Engineer: The target is a helix-turn-helix domain protein from Gordonia.

Target sequence: MTPDQTVKLINLLTTKRNEQNLSVNEVARRAGVDTGTVWRIEQGMIAKPRVESLIAIAKVLGIKPMELFTTVGWLTADDLPDIDTYLHTKYADLPKPVVENAQRYIDSLRTPPAQHSRGCHHAGTIADPCPQRTNHCPQCPCAPQEY

Starting minibinder sequence: DNKRVDRALDYFGKKYGVDTSKLKKALIEVSEDGSDDFDDEDFQKQVKKAISKLAELAKLDKKLVIFILLLYSEENDKMHYVLYEFIQYLRANQ

The predicted pose of the binder on its target:
Amino acid sequence: MTPDQTVKLINLLTTKRNEQNLSVNEVARRAGVDTGTVWRIEQGMIAKPRVESLIAIAKVLGIKPMELFTTVGWLTADDLPDIDTYLHTKYADLPKPVVENAQRYIDSLRTPPAQHSRGCHHAGTIADPCPQRTNHCPQCPCAPQEY
Amino acid sequence: DNKRVDRALDYFGKKYGVDTSKLKKALIEVSEDGSDDFDDEDFQKQVKKAISKLAELAKLDKKLVIFILLLYSEENDKMHYVLYEFIQYLRANQ
């Protein structure tokens, strides 16, 4: 592990333990890891913690593998699939509109709000012919609601 | 339960037109291993076998392979270990 990864690991473990009001002793007991080992990991005194110990500690603290790996830096965004593939794979048994709504919400959190490219678009077709009457009006009444 | 792994590997197999049954078997064998010690020689042999098969599929879609392992590792500490070892393998072979 690099020093930067060690700092990120320490911060993650300590934050999660404190949020749950658990002592080092209690985490060690639940994880089946020596108390001195847990304490030294949190103090940055172990350069290469055994991964078996980290897995056990993370499980006690409720740290999911994705959170552990991305926070420490073992995984990056380049290692992960697009959110579209993630949602449609993991939640394939949900109705498509539900998955699509979740995707839109997550997309809004990961990117700055998209600049509106919303012109006064006329579905003037019934397909309405209103393309010739594009108005500047933000409340253009010729746009029926479509679902 | 290995149903999530089955569905995810079936998705991979359909997407790329490949047989995933040997990887599926190798992952199940690791996840169901009764060893309490990850240093166990037989367990490590099973892990290396699984990593070899993961590496074959990762040539087609590394990101999807990692994602499948992430899903499985949430429910199984041995799969969490396989995920860690697979990431180390990928970094060593870049």

Analyst: All structures and effects on binding discussed here are computed predictions, not measurements.

Engineer: Is the K63N/L83F mutant predicted to bind more tightly than the starting design?

Analyst: No, less tightly, so the starting design stays. In binder helix 4, Lys63 lies against the target's Asp79, Leu80 and Pro81. The shorter asparagine gains backbone hydrogen bonds there but loses Pro81. In helix 5, phenylalanine keeps Leu83's contact with target Phe69 and adds Leu75. Lost reach or added bulk could be responsible, but the two mutations aren't separated.

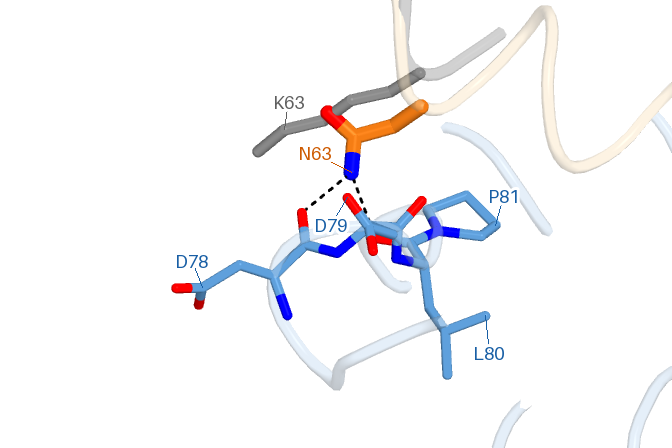
K63N beside target Asp78, Asp79, Leu80 and Pro81, with the old side chain gray, the new one orange and target residues blue. Throughout, dashed lines are the polar contacts of just the one model drawn; the discussion ignores those that don't recur across predictions.

Engineer: Should I prioritize H80A?

Analyst: Yes, predicted binding rises, making this the best design so far. His80, in binder helix 5, touches the target's Ile55, Pro65 and Phe69, while alanine keeps only Ile55. Elsewhere, binder Lys63 gains a hydrogen bond to the target's Asp78 backbone, Ile87 reaches target Trp74, and Lys62 loses its salt bridge to target Asp79. A bulky, polar ring may fit this hydrophobic patch poorly, so removing it could let the helices settle.

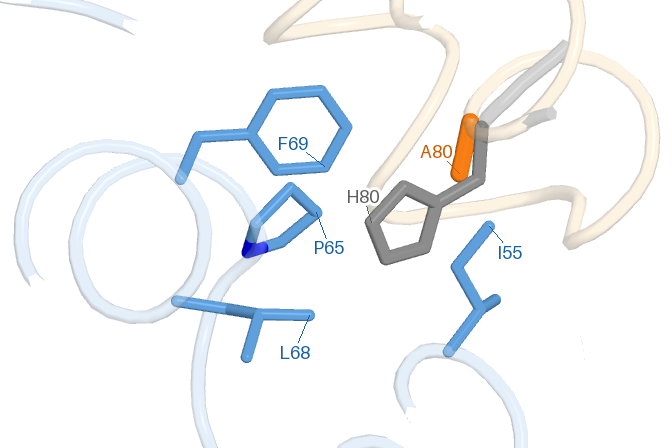
H80A near target Ile55, Pro65, Leu68 and Phe69.

Engineer: Does adding Y11E improve affinity?

Analyst: No, predicted affinity is steady, so we keep H80A alone. Tyr11, in binder helix 1, rests against target His88, whereas glutamate finds no lasting partner. That ring contact appears dispensable.

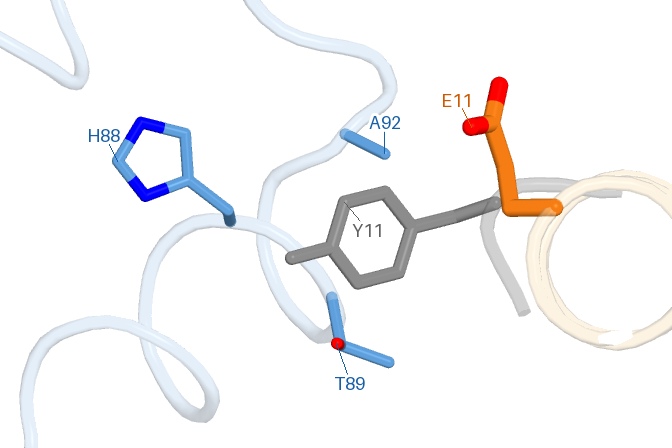
Y11E near target His88, Thr89 and Ala92.

Engineer: Is R7K affinity-enhancing, affinity-reducing or affinity-neutral?

Analyst: Neutral in the prediction, and not carried forward. Arg7, also in binder helix 1, touches target Asp93, and lysine touches both Ala92 and Asp93. Each offers a long, positive side chain to an acidic neighbour, which may make them interchangeable.

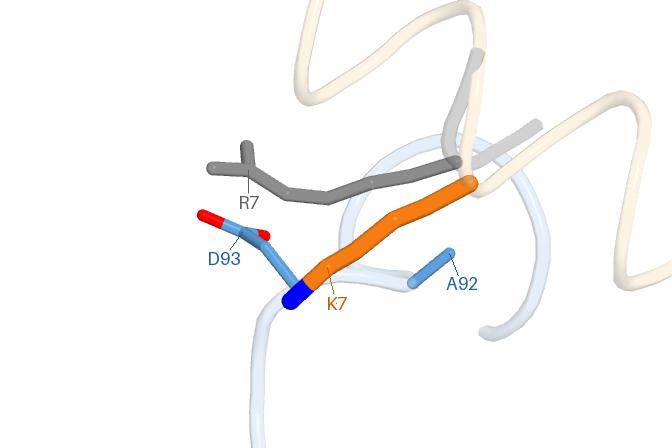
R7K beside target Ala92 and Asp93.

Engineer: With A8H/Y11A, is binding increased, decreased or unchanged?

Analyst: Predicted binding is unchanged, so neither is kept. Binder Ala8 only grazes target Thr89, and the larger histidine sits against it. Alanine at 11 gives up target His88, while binder Arg7 and Lys63 lose their links to target Asp93 and Asp78. Gains and losses might cancel, or helix 1 may simply contribute little.

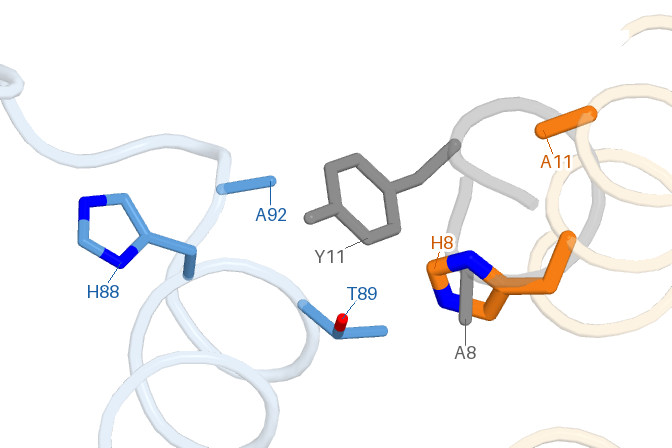
A8H/Y11A near target His88, Thr89 and Ala92.

Engineer: What happens to binding if we go with D1S/D77N?

Analyst: It is predicted to improve, and this becomes the best design so far, on top of H80A. Binder position 1 has no stable target contact either way. In helix 5, asparagine retains Asp77's contacts with target Ile55 and Lys59 but gives up the salt bridge to Lys59. Binder Glu74 gains a backbone hydrogen bond with that lysine. A neutral amide may sit more comfortably beside hydrophobic Ile55, though neither mutation is tested alone.

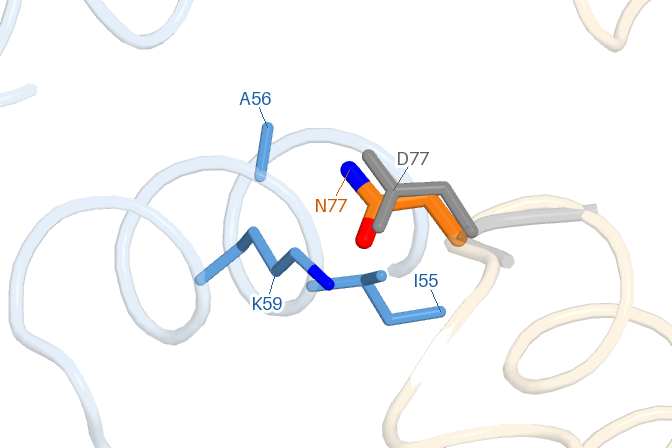
D77N beside target Ile55, Ala56 and Lys59.

Engineer: Does the E75P/L83I mutant bind more tightly than the best design so far?

Analyst: No, it is predicted to bind far less tightly, and we drop it. Binder position 75 just brushes target Lys59 before and after, and isoleucine at 83 still meets target Phe69. The losses lie elsewhere in helix 4: binder Glu74 lets go of target Lys59 and Pro65, and Ile66 leaves target Leu75. Proline lacks the backbone hydrogen that helices rely on and could distort this one, but the differently branched isoleucine may share the blame.

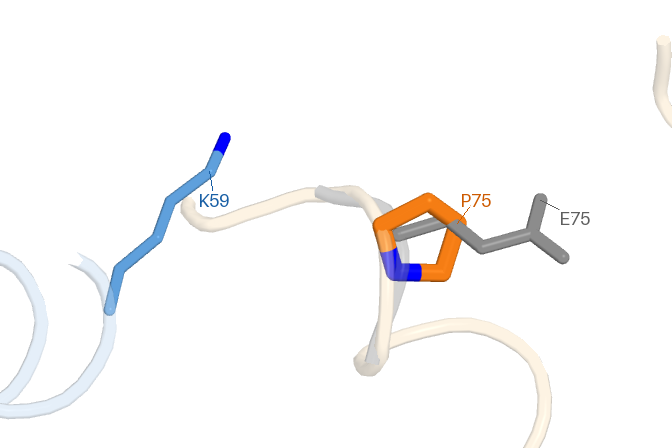
E75P near target Lys59.

Engineer: Is K62R worth prioritizing?

Analyst: Not particularly, as computed binding is unchanged and the lysine stays. Lys62, in binder helix 4, now has no consistent target contact. Arginine forms salt bridges with target Asp78 and Asp79 and a hydrogen bond to the Asp78 backbone. These may gain little because water competes well for charged groups.

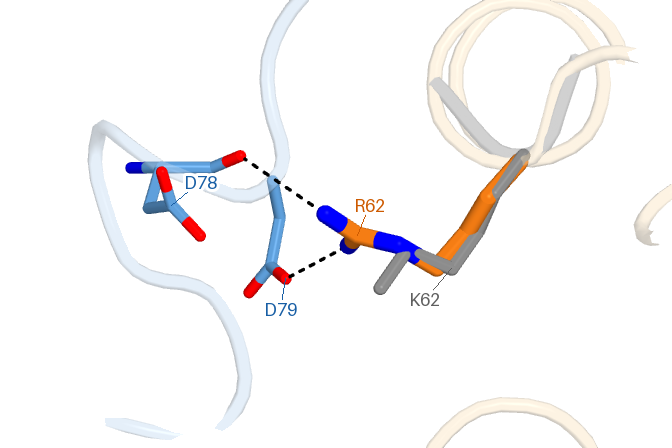
K62R beside target Asp78 and Asp79.

Engineer: Can you tell me whether R4N/F38Y improves affinity?

Analyst: Predicted affinity holds steady, so we leave both out. Binder Arg4, in helix 1, hardly reaches target Lys90, and asparagine has no regular partner. In a binder loop, tyrosine lies against target Glu52 as Phe38 does, with no apparent benefit from its hydroxyl. Binder Phe67 also loses target Met66.

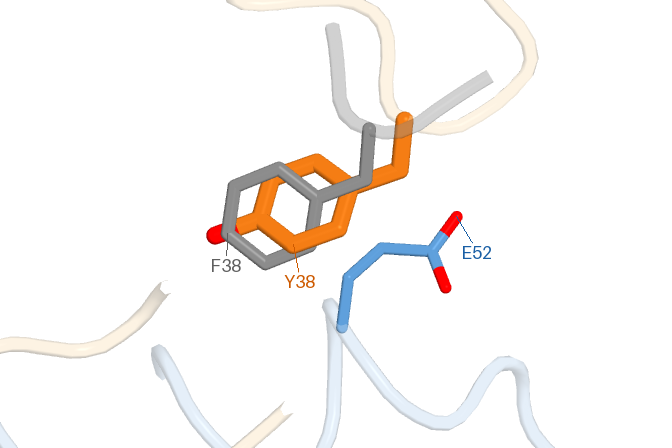
F38Y beside target Glu52.

Engineer: How would you categorise R7N/F38Y?

Analyst: Affinity-neutral by prediction, and not adopted. In the best design so far, binder Arg7 forms a salt bridge with target Asp93. Asparagine loses it but still touches Ala92 and Asp93. Binder Tyr38 again meets target Glu52, and Tyr11 picks up target Thr89. The positive charge at 7 seems optional.

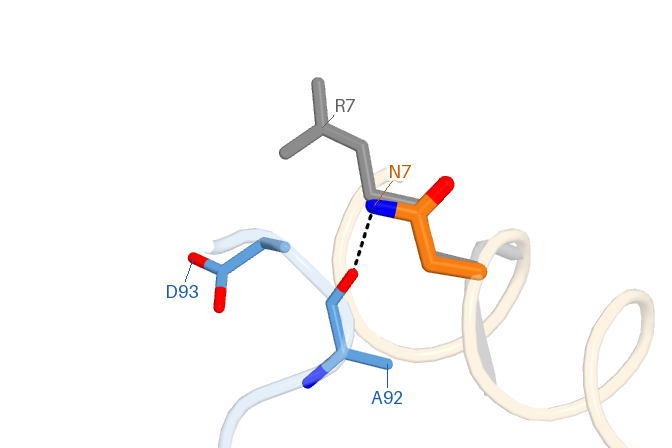
R7N beside target Ala92 and Asp93.

Engineer: How would you classify the effect of F38Y/D39E on binding?

Analyst: Unchanged in the model, so the loop stays as it is. Like binder Asp39, the longer glutamate pairs with target Arg50 while sitting near the similarly charged Glu52. Binder Tyr38 preserves the ring contact with Glu52, so the chemistry hardly shifts.

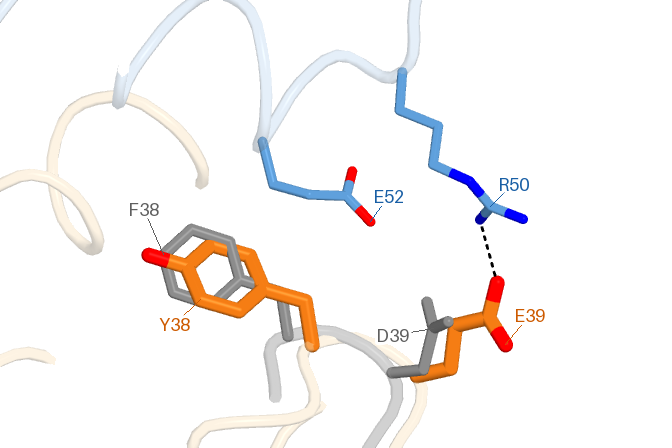
F38Y/D39E beside target Arg50 and Glu52.

Engineer: What happens if we go with D37G/D39N?

Analyst: Predicted binding stays roughly the same, and neither is retained. Binder Asp37 has no persistent target contact, and glycine only skims target Glu52. Asparagine at 39 loses both the attraction to target Arg50 and the repulsion from Glu52, which may offset each other.

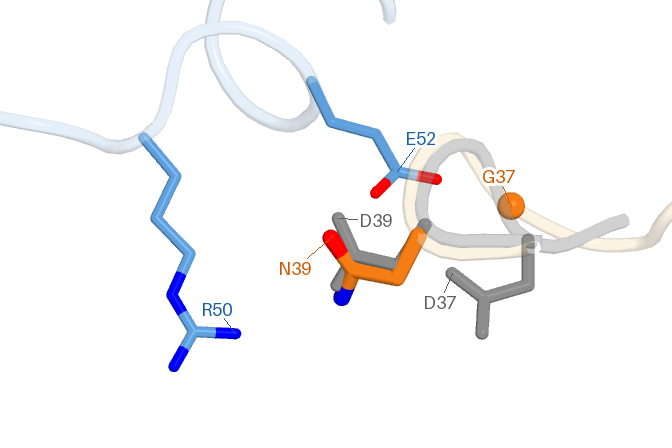
D37G/D39N near target Arg50 and Glu52.

Engineer: Does the F67Y/E75R mutant bind more tightly?

Analyst: No, it is expected to bind just as tightly, so we pass over it. Phe67, in binder helix 4, nestles among the target's Met66, Pro81, Tyr86, Thr89 and Lys90. Tyrosine keeps all but Met66, suggesting there is room for a hydroxyl. Binder Arg75 only brushes target Lys59, as the glutamate does, perhaps explaining why reversing the charge is tolerated.

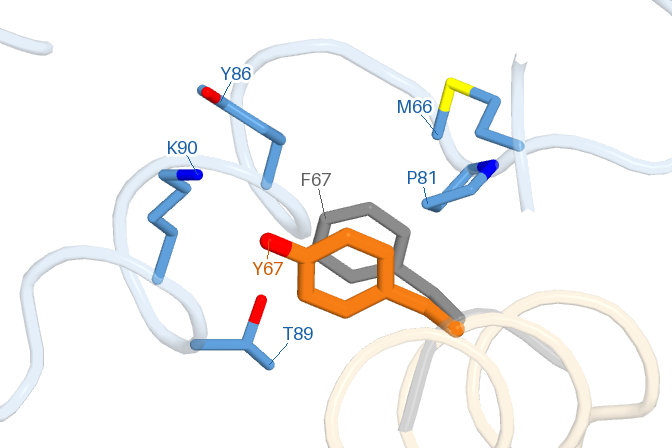
F67Y among target Met66, Pro81, Tyr86, Thr89 and Lys90.

Engineer: Should L71Q be a priority?

Analyst: There's no particular reason, since predicted binding is unchanged, and leucine stays. Leu71, in binder helix 4, touches target Thr89 and Lys90, while glutamine keeps only Lys90. These neighbours are polar, so a hydrophobic side chain may offer little advantage.

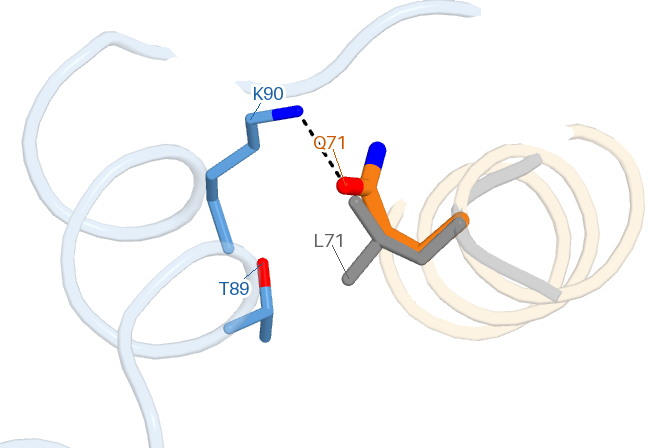
L71Q beside target Thr89 and Lys90.

Engineer: Does R7Y/F67M improve affinity?

Analyst: No, computed affinity is steady, and we take neither. Binder Tyr7 touches target Ala92 and Asp93 without arginine's salt bridge. Methionine at 67 holds the target's Pro81, Tyr86 and Thr89 but loses Met66 and Lys90. Nearby, binder Ile66 gains target Asp79 as Lys63 releases Asp78 and Asp79. A flexible hydrophobic chain seems able to stand in for the ring.

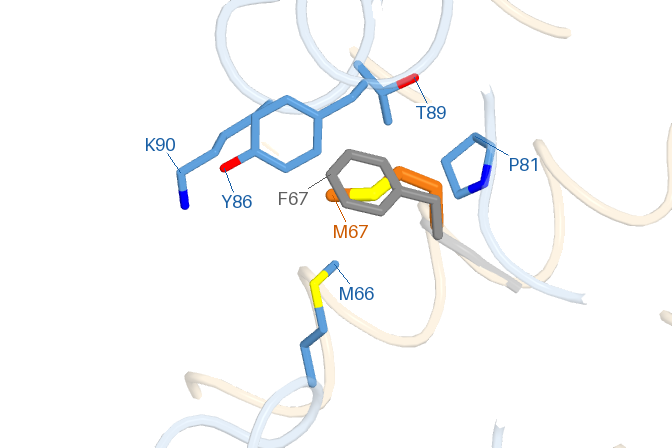
F67M among target Met66, Pro81, Tyr86, Thr89 and Lys90.

Engineer: Which category does L71S fall into: enhancing, reducing or neutral?

Analyst: Its predicted effect is neutral, so it isn't kept. The small serine loses binder Leu71's contacts with target Thr89 and Lys90. Binder Lys63 also parts from target Asp78 and Asp79, and Phe67 from target Met66. Together with the glutamine result, this suggests position 71 carries little of the interface.

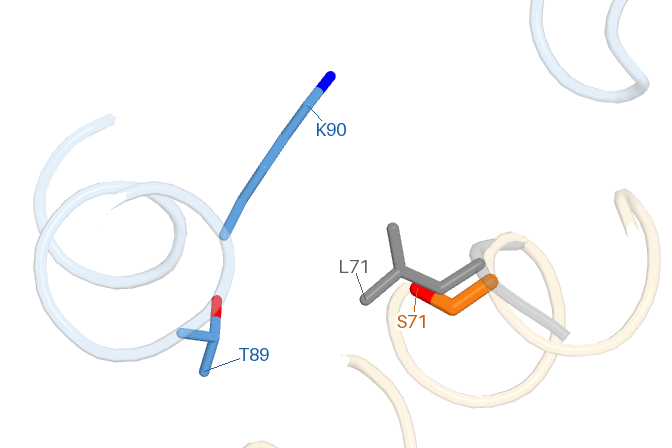
L71S near target Thr89 and Lys90.

Engineer: Which design comes out best overall?

Analyst: The one carrying D1S/D77N/H80A. It is predicted to bind far better than the starting design, with a confidently modelled interface.

Final sequence: SNKRVDRALDYFGKKYGVDTSKLKKALIEVSEDGSDDFDDEDFQKQVKKAISKLAELAKLDKKLVIFILLLYSEENNKMAYVLYEFIQYLRANQ

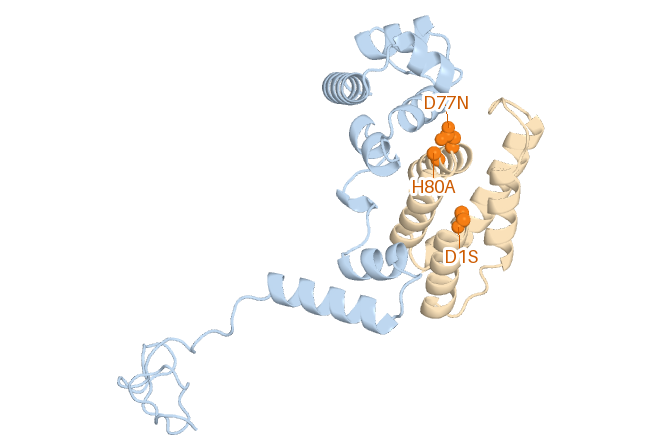
The whole final complex, with the target pale blue, the binder pale orange and side chains that differ from the start as orange spheres.

Engineer: What does this target want from a binder?

Analyst: The predictions favor a largely hydrophobic face on binder helices 4 and 5. Binder Ile66, Leu70, Tyr81, Leu83, Tyr84 and Ile87 cover the target's Val51, Pro65, Met66, Phe69, Trp74 and Leu75, and binder Arg91 pairs with target Asp79. Of these binder residues only Leu83 is varied, so their importance is inferred from contacts.

Beside target Ile55, the predictions favor small alanine over histidine at binder position 80, and neutral asparagine at 77, with the caveat that it arrives alongside D1S. At 67, phenylalanine, tyrosine and methionine all appear to suit the site around target Pro81 and Tyr86. The tested positions in helix 1, the loop at 37 to 39, and positions 62 and 71 are permissive, and extra salt bridges from 62 bring no predicted gain.

The changes to avoid are K63N/L83F and especially E75P/L83I. Since neither pair is separated, the cautious reading is to keep Lys63 and Leu83 and leave proline out of helix 4.